Nanobody changes against a Parvularculaceae transcriptional repressor

The target was a transcriptional repressor from a Parvularculaceae bacterium: MSSESKRVLEAAGVQPTRIRLALAEYLFDGVNKHVTVQQAFDILRGKRLQPSLASLYNTLNEFCRAGLIRKVSLDGGAAWFDTNMAPHYHLYHEDEGRLEDIDTDALKITGRPQLPKGATVRTIDVIIRVASR

The starting binder was this nanobody, numbered sequentially along its chain: QVQLQESGGGLVQAGDSLRLSCTTSGSNSLFLEMGWFRQAPGEEREFGASITVVGNTYYADSVKGRFTISRDNAKNTVYLQMNSLKAEDTAVYYCAAGDGSYWPYGGDWDYWGQGTQVTVSS

Predicted structure:
């Protein structure tokens, strides 16, 4: 029974359809994860749910707009969706194609650009790309 | 009418522990983010800790390792477990709720409690 997932979706203003509930049960199982649309599709298929990839991508973007997950921007690849909404940074393991969370304490950023009048910082995103020898 | 009510404050000695609670009333919905702020006399209100509806936590450096935020969505309650208290932790502690998903850079804290006093004596 997914009563917690239903309450989470309702708190975010997302109508709890069968697809969205199944996705929320996977995404918010207590373990932070990074997921692509294809991975989400494969998980839902294992639950006998088969939305189109386009529909699923739109659902993940709706979860982003609702503040439940966020998109991680990487060049040249599939979009990643991150269930960790706390401030953090990433290592991208290029050889494995894998994202890893790192604490903001692991990296000190100094200096700030001069901002346009009335602007505030919404986020600072850092991706450290690493490769094995 | 949404109300946040803190409890658990008091006078303790340095090294002691306290657990604060904050219960939400007047709403059937969970908030996307809840948090604890504090304000010492003559200081600006400062962030202490926050937790999202799905359990992601974030802590200010000054309390990291000593304070633990947790949340019981079934009870609409957020907790702050404060260990190894120091005199500089003396402040009024405020519970806050909203949809600020990227503290400390953004997010609006729409609702605030009245505050509970924590006093740590040496």
């Amino acid at each position: 029974m997914s009563s917690e997932s239903k309450r989470v979706l309702e708190a975010a203003g997302v109508q709890p359809t069968r697809i969205r509930l199944a996705l929320a049960e996977y995404l918010f199982d207590g373990v932070n994860k990074h997921v692509t649309v294809q991975q989400a599709f494969d998980i839902l298929r294992g639950k006998r749910l088969q939305p189109s990839l386009a529909s699923l991508y739109n659902t993940l973007n709706e979860f982003c707009r609702a503040g439940l997950i966020r998109k991680v921007s990487l060049d040249g690849g599939a979009a990643w969706f991150d269930t960790n909404m706390a401030p953090h940074y990433h290592l991208y393991h290029e050889d494995e194609g894998r994202l890893e969370d790192i604490d903001t304490d692991a990296l000190k950023i100094t200096g700030r650009p001069q901002l346009p009048k009335g602007a505030t910082v919404r986020t600072i995103d850092v991706i450290i790309r690493v490769a094995s020898r | 009418q949404v109300q946040l009510q803190e409890s658990g404050g008091g006078l303790v000695q340095a090294g002691d522990s306290l657990r604060l609670s904050c219960t939400t009333s007047g709403s059937n919905s969970l908030f996307l983010e809840m948090g604890w702020f504090r304000q010492a006399p003559g200081e600006e209100r400062e962030f202490g800790a926050s937790i999202t509806v799905v359990g992601n936590t974030y802590y200010a450096d000054s309390v990291k390792g000593r304070f633990t935020i947790s949340r019981d969505n079934a009870k609409n309650t957020v907790y702050l477990q404060m260990n190894s208290l120091k005199a500089e932790d003396t402040a009024v502690y405020y519970c806050a709720a909203g949809d600020g998903s990227y503290w400390p850079y953004g997010g609006d804290w729409d609702y605030w409690g009245q505050g509970t006093q924590v006093t740590v004596s040496s």

All structures and outcomes described here came from computation, not from measurement.

The first design made the change V53W in the binder's CDR2, which rendered it less potent in predicted binding than the starting baseline. Neither version had a reliable pose on the target, so no contact explained the cost of replacing a small branched side chain with a bulky indole.

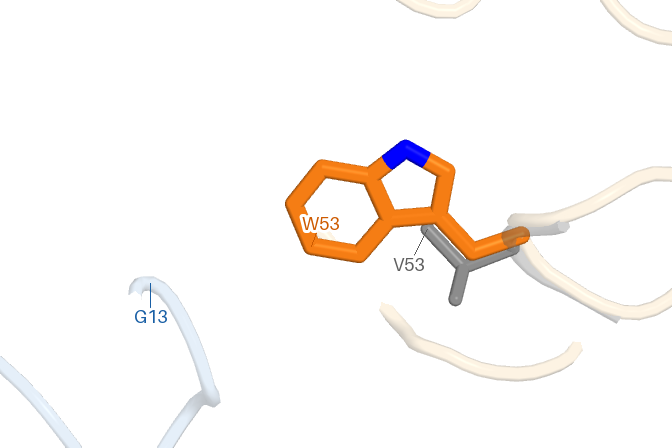
V53W near target G13, with the old binder laid onto the new pose, the old side chain in gray, the new one in orange and the target in blue. In every panel, a dashed line is a polar contact in that particular model; the text counts only contacts that most of the models share.

N56K, also in CDR2, produced looser predicted binding than the baseline. Lysine put a long, positively charged side chain in place of a short neutral amide. The binder's placement remained uncertain, and N56 was kept.

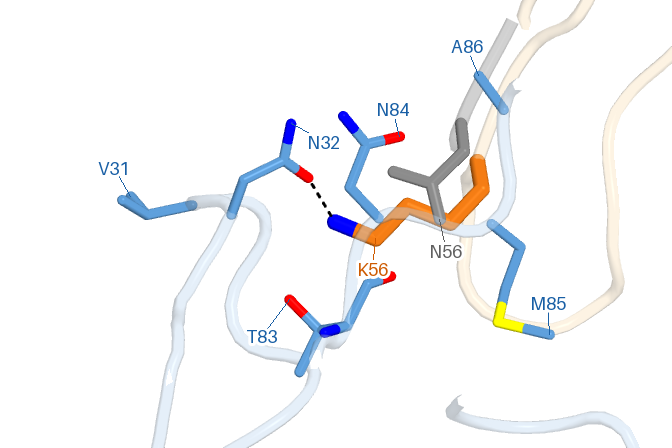
N56K with target V31, N32 and T83 to A86.

With Y58H in CDR2, the design roughly matched the baseline in predicted binding. H58 rested against target P87, whereas Y58 had no dependable pose for comparison. Aromatic rings often stack well on proline, but the contact brought no clear gain and the change was not adopted.

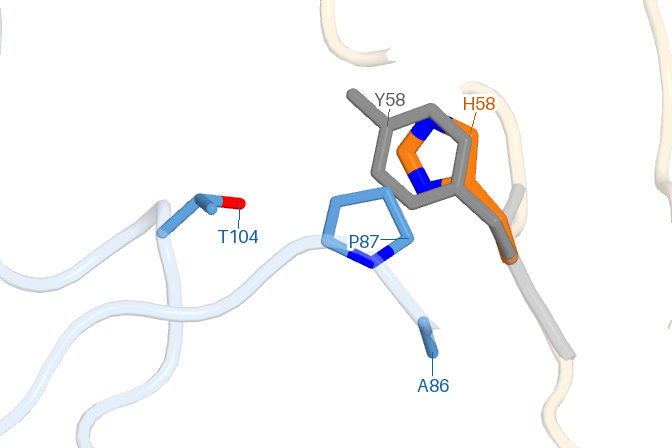
Y58H with target A86, P87 and T104.

N56L pushed predicted binding downward. Leucine is close to asparagine in size but cannot form side-chain hydrogen bonds. With lysine also unfavorable, the amide may have mattered, although there was no settled pose to confirm this.

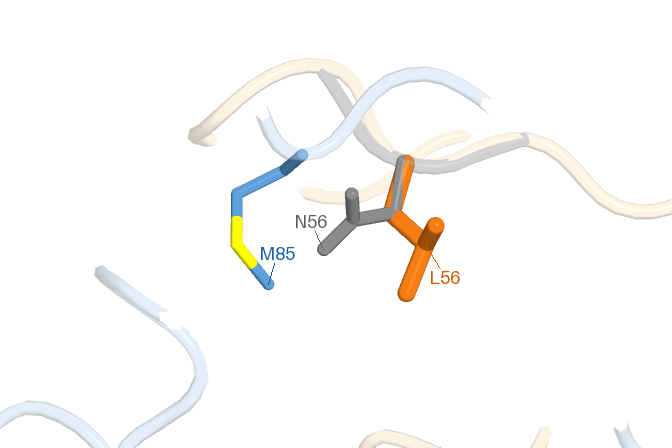
N56L near target M85, with the old binder laid onto the new pose.

Modelled binding after N28D, in CDR1, was about the same. The change added a negative charge while keeping nearly the same shape. The binding arrangement stayed unresolved, and the baseline retained N28.

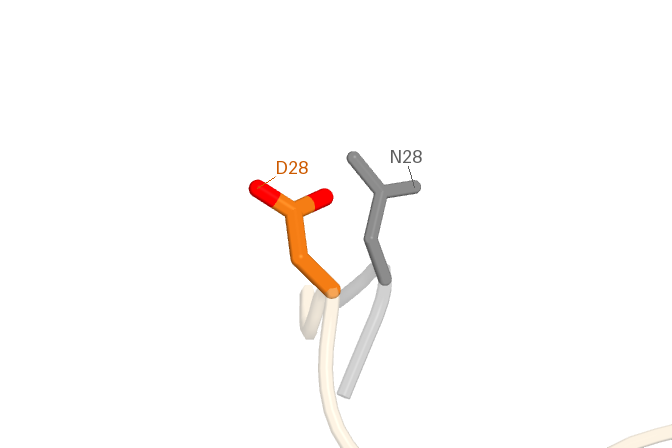
N28D, with no target residue near enough to be drawn.

Predicted affinity following S101D, in CDR3, turned out lower. A carboxylate is harder to strip of water than a small hydroxyl, but neither version was placed firmly enough to show whether that was the cause.

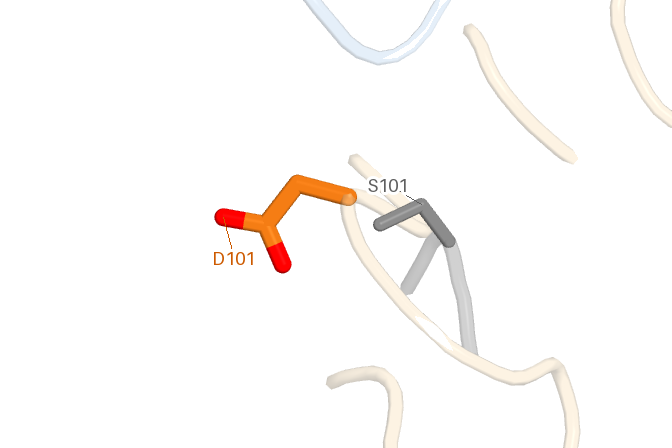
S101D, with the old binder laid onto the new pose and no target residue within drawing range.

V53M rendered the binder less potent in the prediction. Methionine kept this CDR2 position hydrophobic but made it longer and more flexible. As with tryptophan, extra size did not help, and no trustworthy contacts emerged.

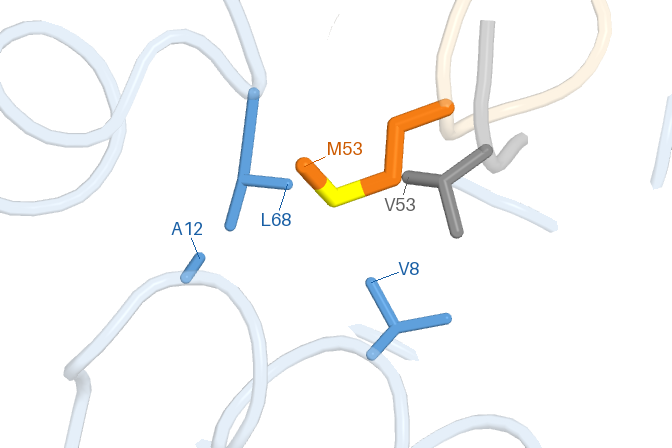
V53M with target V8, A12 and L68.

Compared with the baseline, L32V in CDR1 produced looser modelled binding. Valine is shorter than leucine and branches closer to the backbone. Reduced hydrophobic reach was a possible cause, though the poses were too uncertain to tell.

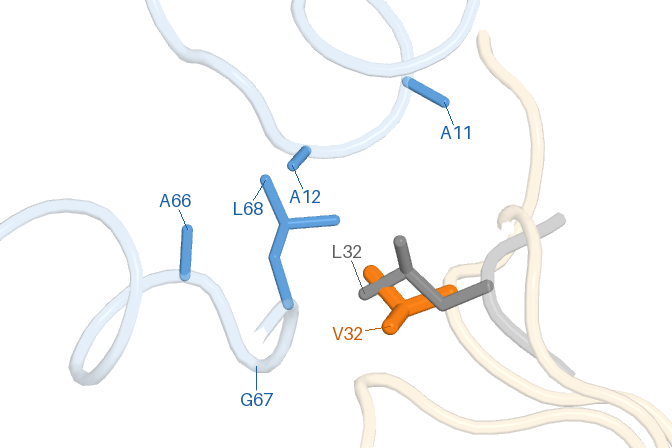
L32V with target A11, A12 and A66 to L68.

The design carrying T52G in CDR2 underperformed the baseline in predicted binding. Glycine removed the side chain and may have made the loop more mobile, but there was again no reliable pose to inspect. The starting sequence remained the baseline.

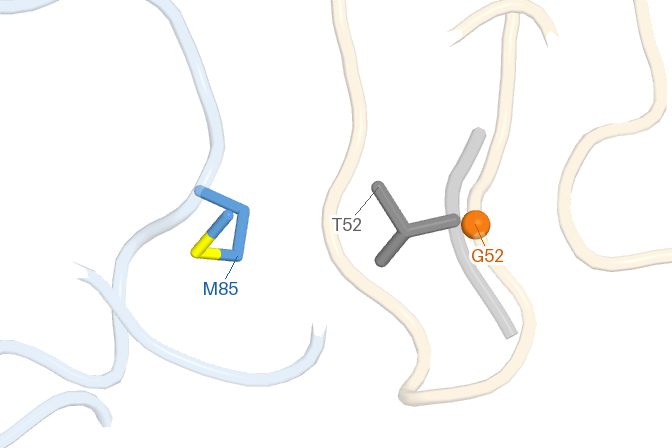
T52G beside target M85.

Y105R, in CDR3, pushed predicted binding upward. The binder now took a defined position, with R105 lying against P87 in a target loop. Arginine offers a flexible hydrocarbon stem and a charged tip that donates hydrogen bonds, a combination that may have suited this loop better than tyrosine's rigid ring. Y105R was carried forward into the new baseline.

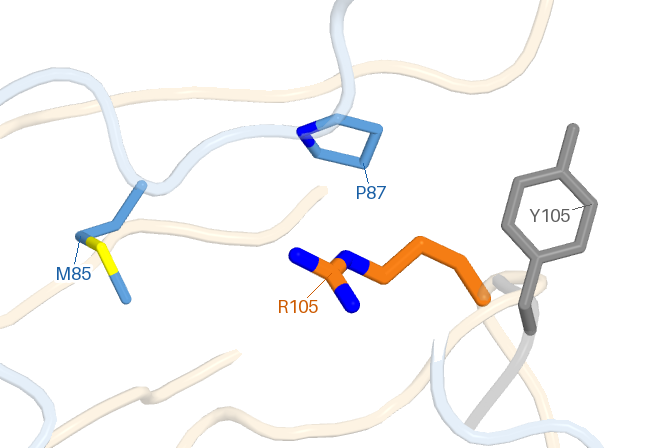
Y105R with target M85 and P87, the old binder laid onto the new pose.

Predicted binding after W103N, in CDR3, was much weaker. In the baseline, W103 nestled among target P87, T104, V121, T123 and I124, bridging separate stretches of the chain. With asparagine the binder no longer had a dependable pose, probably because a small polar amide could not cover that largely nonpolar surface.

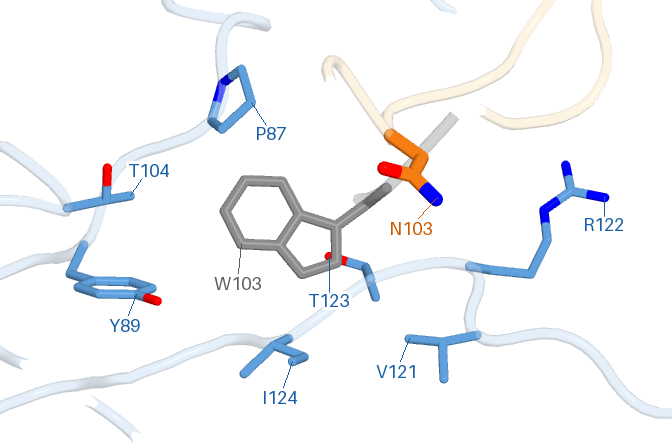
W103N laid onto the earlier pose, with target P87, Y89, T104 and V121 to I124.

Computed affinity following R105F turned out much lower. The baseline's R105 lay against target P87, while the phenylalanine version could not be placed with confidence. Together with the original tyrosine, this suggested that an aromatic ring was a poor substitute for arginine's flexibility and polar tip.

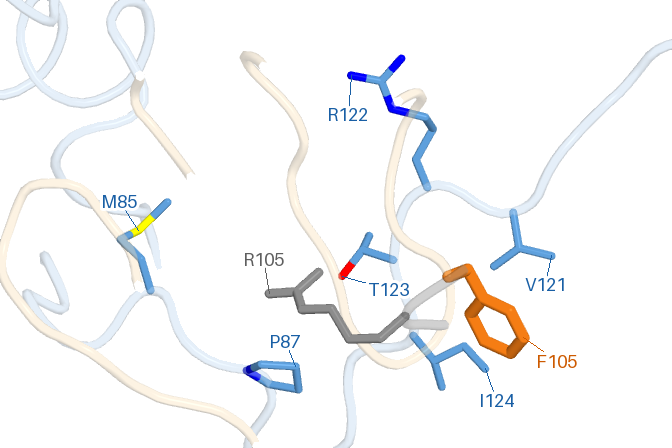
R105F laid onto the earlier pose, with target M85, P87 and V121 to I124.

W103R rendered the binder less potent in modelled binding. Tryptophan's broad packing gave way to an uncertain pose, although the penalty was smaller than with asparagine. Arginine's longer side chain may have replaced some of the bulk, but it lacked the indole's wide hydrophobic face. The baseline kept W103.

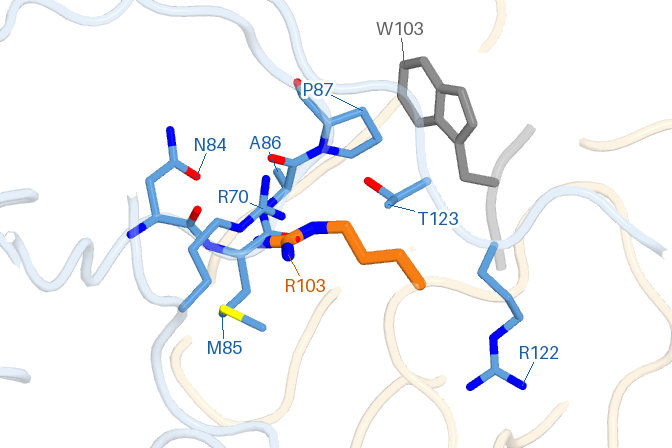
W103R laid onto the earlier pose, with target R70, N84 to P87, R122 and T123.

V54T in CDR2 produced much tighter predicted binding than the baseline. V54 had touched target V8 and F28, and T54 kept only the contact with F28. Elsewhere, binder N56 gained a hydrogen bond to target N84, and binder W103 reached Y89 on a target strand.

Threonine preserves valine's branched shape while exchanging a methyl for a hydroxyl. No hydrogen bond from that hydroxyl to the target appeared, so the benefit may have been indirect, through a shift that seated CDR2 and CDR3 better. V54T joined Y105R in the baseline.

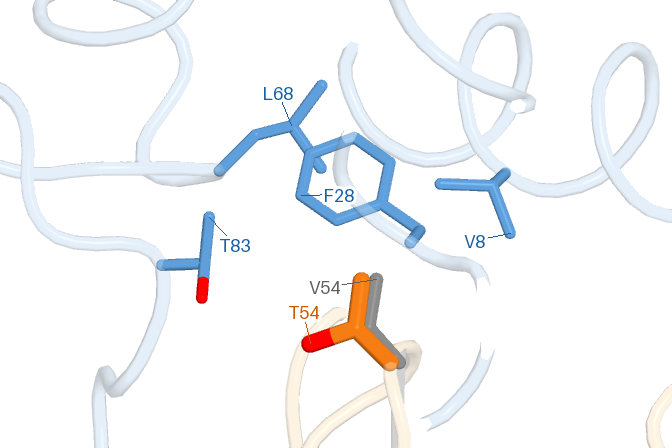
V54T with target V8, F28, L68 and T83.

With V53I at the neighboring position, the design outperformed the baseline in predicted binding. Like valine, isoleucine leaned on V8 in a target helix, and binder L30 gained a contact with A11 on the same helix. Isoleucine adds one carbon while keeping the branch next to the backbone. Methionine and tryptophan lack that branch, so a compact branched shape may have been the advantage, though both were tried on the starting sequence. V53I was carried forward with V54T and Y105R.

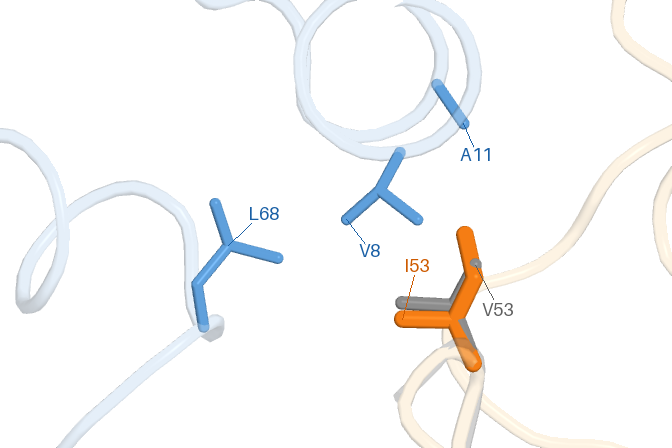
V53I with target V8, A11 and L68.

R105D pushed modelled binding downward. By this stage R105 both packed against target P87 and formed a hydrogen bond to the backbone of target M85, whereas D105 held no consistent contact. Binder W103 also lost target Y89, and new contacts from binder N56 to target A86 and binder N73 to target E4 did not compensate. Aspartate is short and its carboxylate cannot donate a hydrogen bond, which probably left it unable to take over arginine's role. R105 stayed.

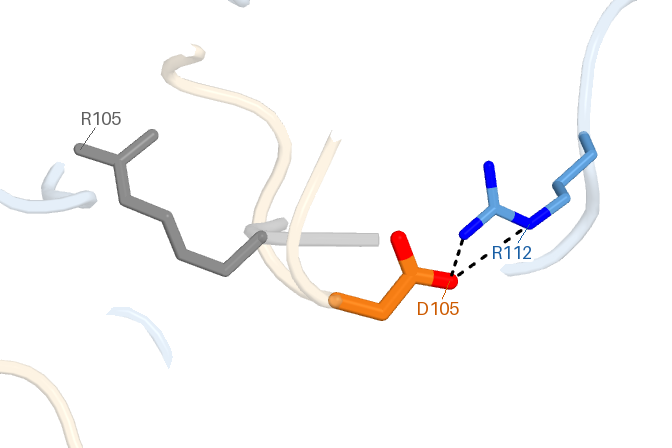
R105D near target R112, with the old binder laid onto the new pose.

Binding after W103F was predicted to be weaker. W103 had contacted target P87, Y89, T104, V121, T123 and I124, with a backbone-to-backbone hydrogen bond to V121. F103 instead sat against target M85 and A86.

The rest of the interface shifted too. Binder L30 lost target A11, binder T52 lost target M85, and binder Y58 lost its hydrogen bond to target T104. In exchange, binder N28 made a backbone hydrogen bond to target R7, while binder L32 and N56 met target A11 and M85, respectively. Being aromatic was apparently not enough, and the full indole seemed necessary to hold the favored arrangement. The change was dropped.

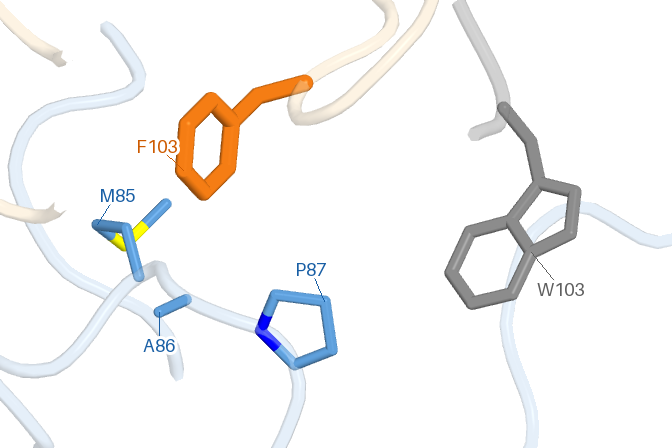
W103F with target M85, A86 and P87, the old binder laid onto the new pose.

Predicted affinity following Y58L turned out much lower. Leucine still touched target P87 but could not reproduce tyrosine's hydrogen bond to target T104. Binder T52 also lost its packing on target M85, and binder W103 and R105 lost their hydrogen bonds to the target backbone at V121 and M85. Y58 therefore seemed to help position both CDR2 and CDR3. Histidine had been tolerated on the starting sequence, consistent with a preference for a flat ring able to hydrogen bond. Y58 was kept.

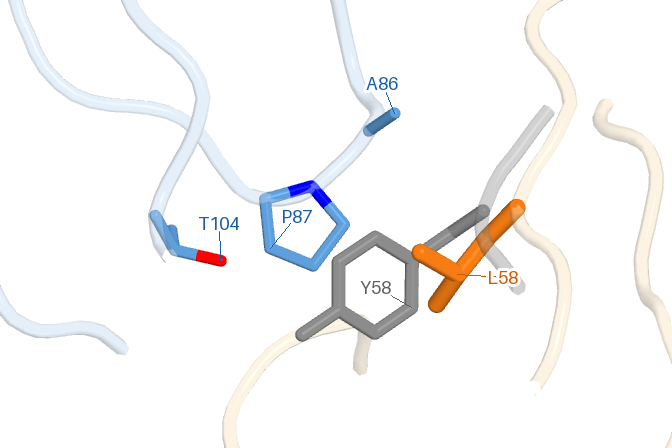
Y58L with target A86, P87 and T104.

The best design combined V53I, V54T and Y105R, had a confidently modelled interface, and was predicted to bind far better than the start: QVQLQESGGGLVQAGDSLRLSCTTSGSNSLFLEMGWFRQAPGEEREFGASITITGNTYYADSVKGRFTISRDNAKNTVYLQMNSLKAEDTAVYYCAAGDGSYWPRGGDWDYWGQGTQVTVSS

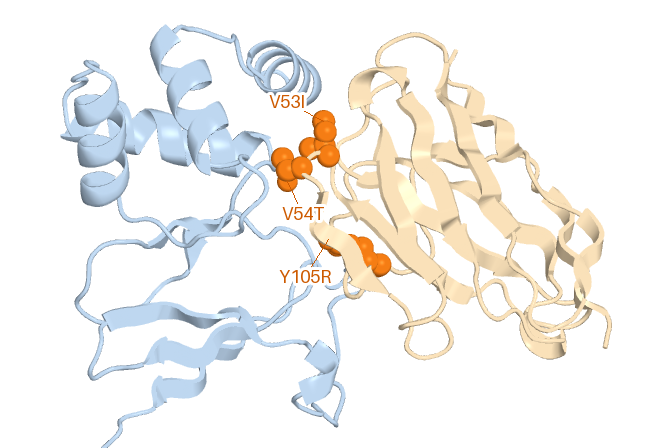
The whole final complex, with the target in pale blue, the binder in pale orange and the side chains changed by V53I, V54T and Y105R as orange spheres.

Against this target, the predictions favored a CDR3 anchored by tryptophan at 103, spanning target P87, Y89, T104 and the loop from V121 to I124. They favored arginine at 105, which reached the backbone of target M85, and tyrosine at CDR2 position 58, which hydrogen bonded to target T104. These binder residues all gathered around target P87. Binder S101 and Y102 extended the patch to target R122 and T120, although Y102 was never varied.

Elsewhere in CDR2 the predictions favored compact side chains: threonine at 52 against target M85, isoleucine at 53 against target V8, and threonine at 54 against target F28. Asparagine was preferred at 56, where in the final model it hydrogen bonded to target N32 and packed against target N84. In CDR1, binder L30 and L32 covered the target helix at R7, A11 and A12. The framework added a hydrogen bond from N73 to target E4 and salt bridges from K64 to target D103 and D105. Binder D61 sat near the like charge of target D105, a possible liability that went untested.

The predictions argued against a smaller or charged residue at binder position 103, an aromatic ring or aspartate at 105, and leucine at 58. On the less certain evidence of the starting sequence, they also disfavored tryptophan or methionine at 53, lysine or leucine at 56, aspartate at 101, and trimming the side chains at 32 or 52.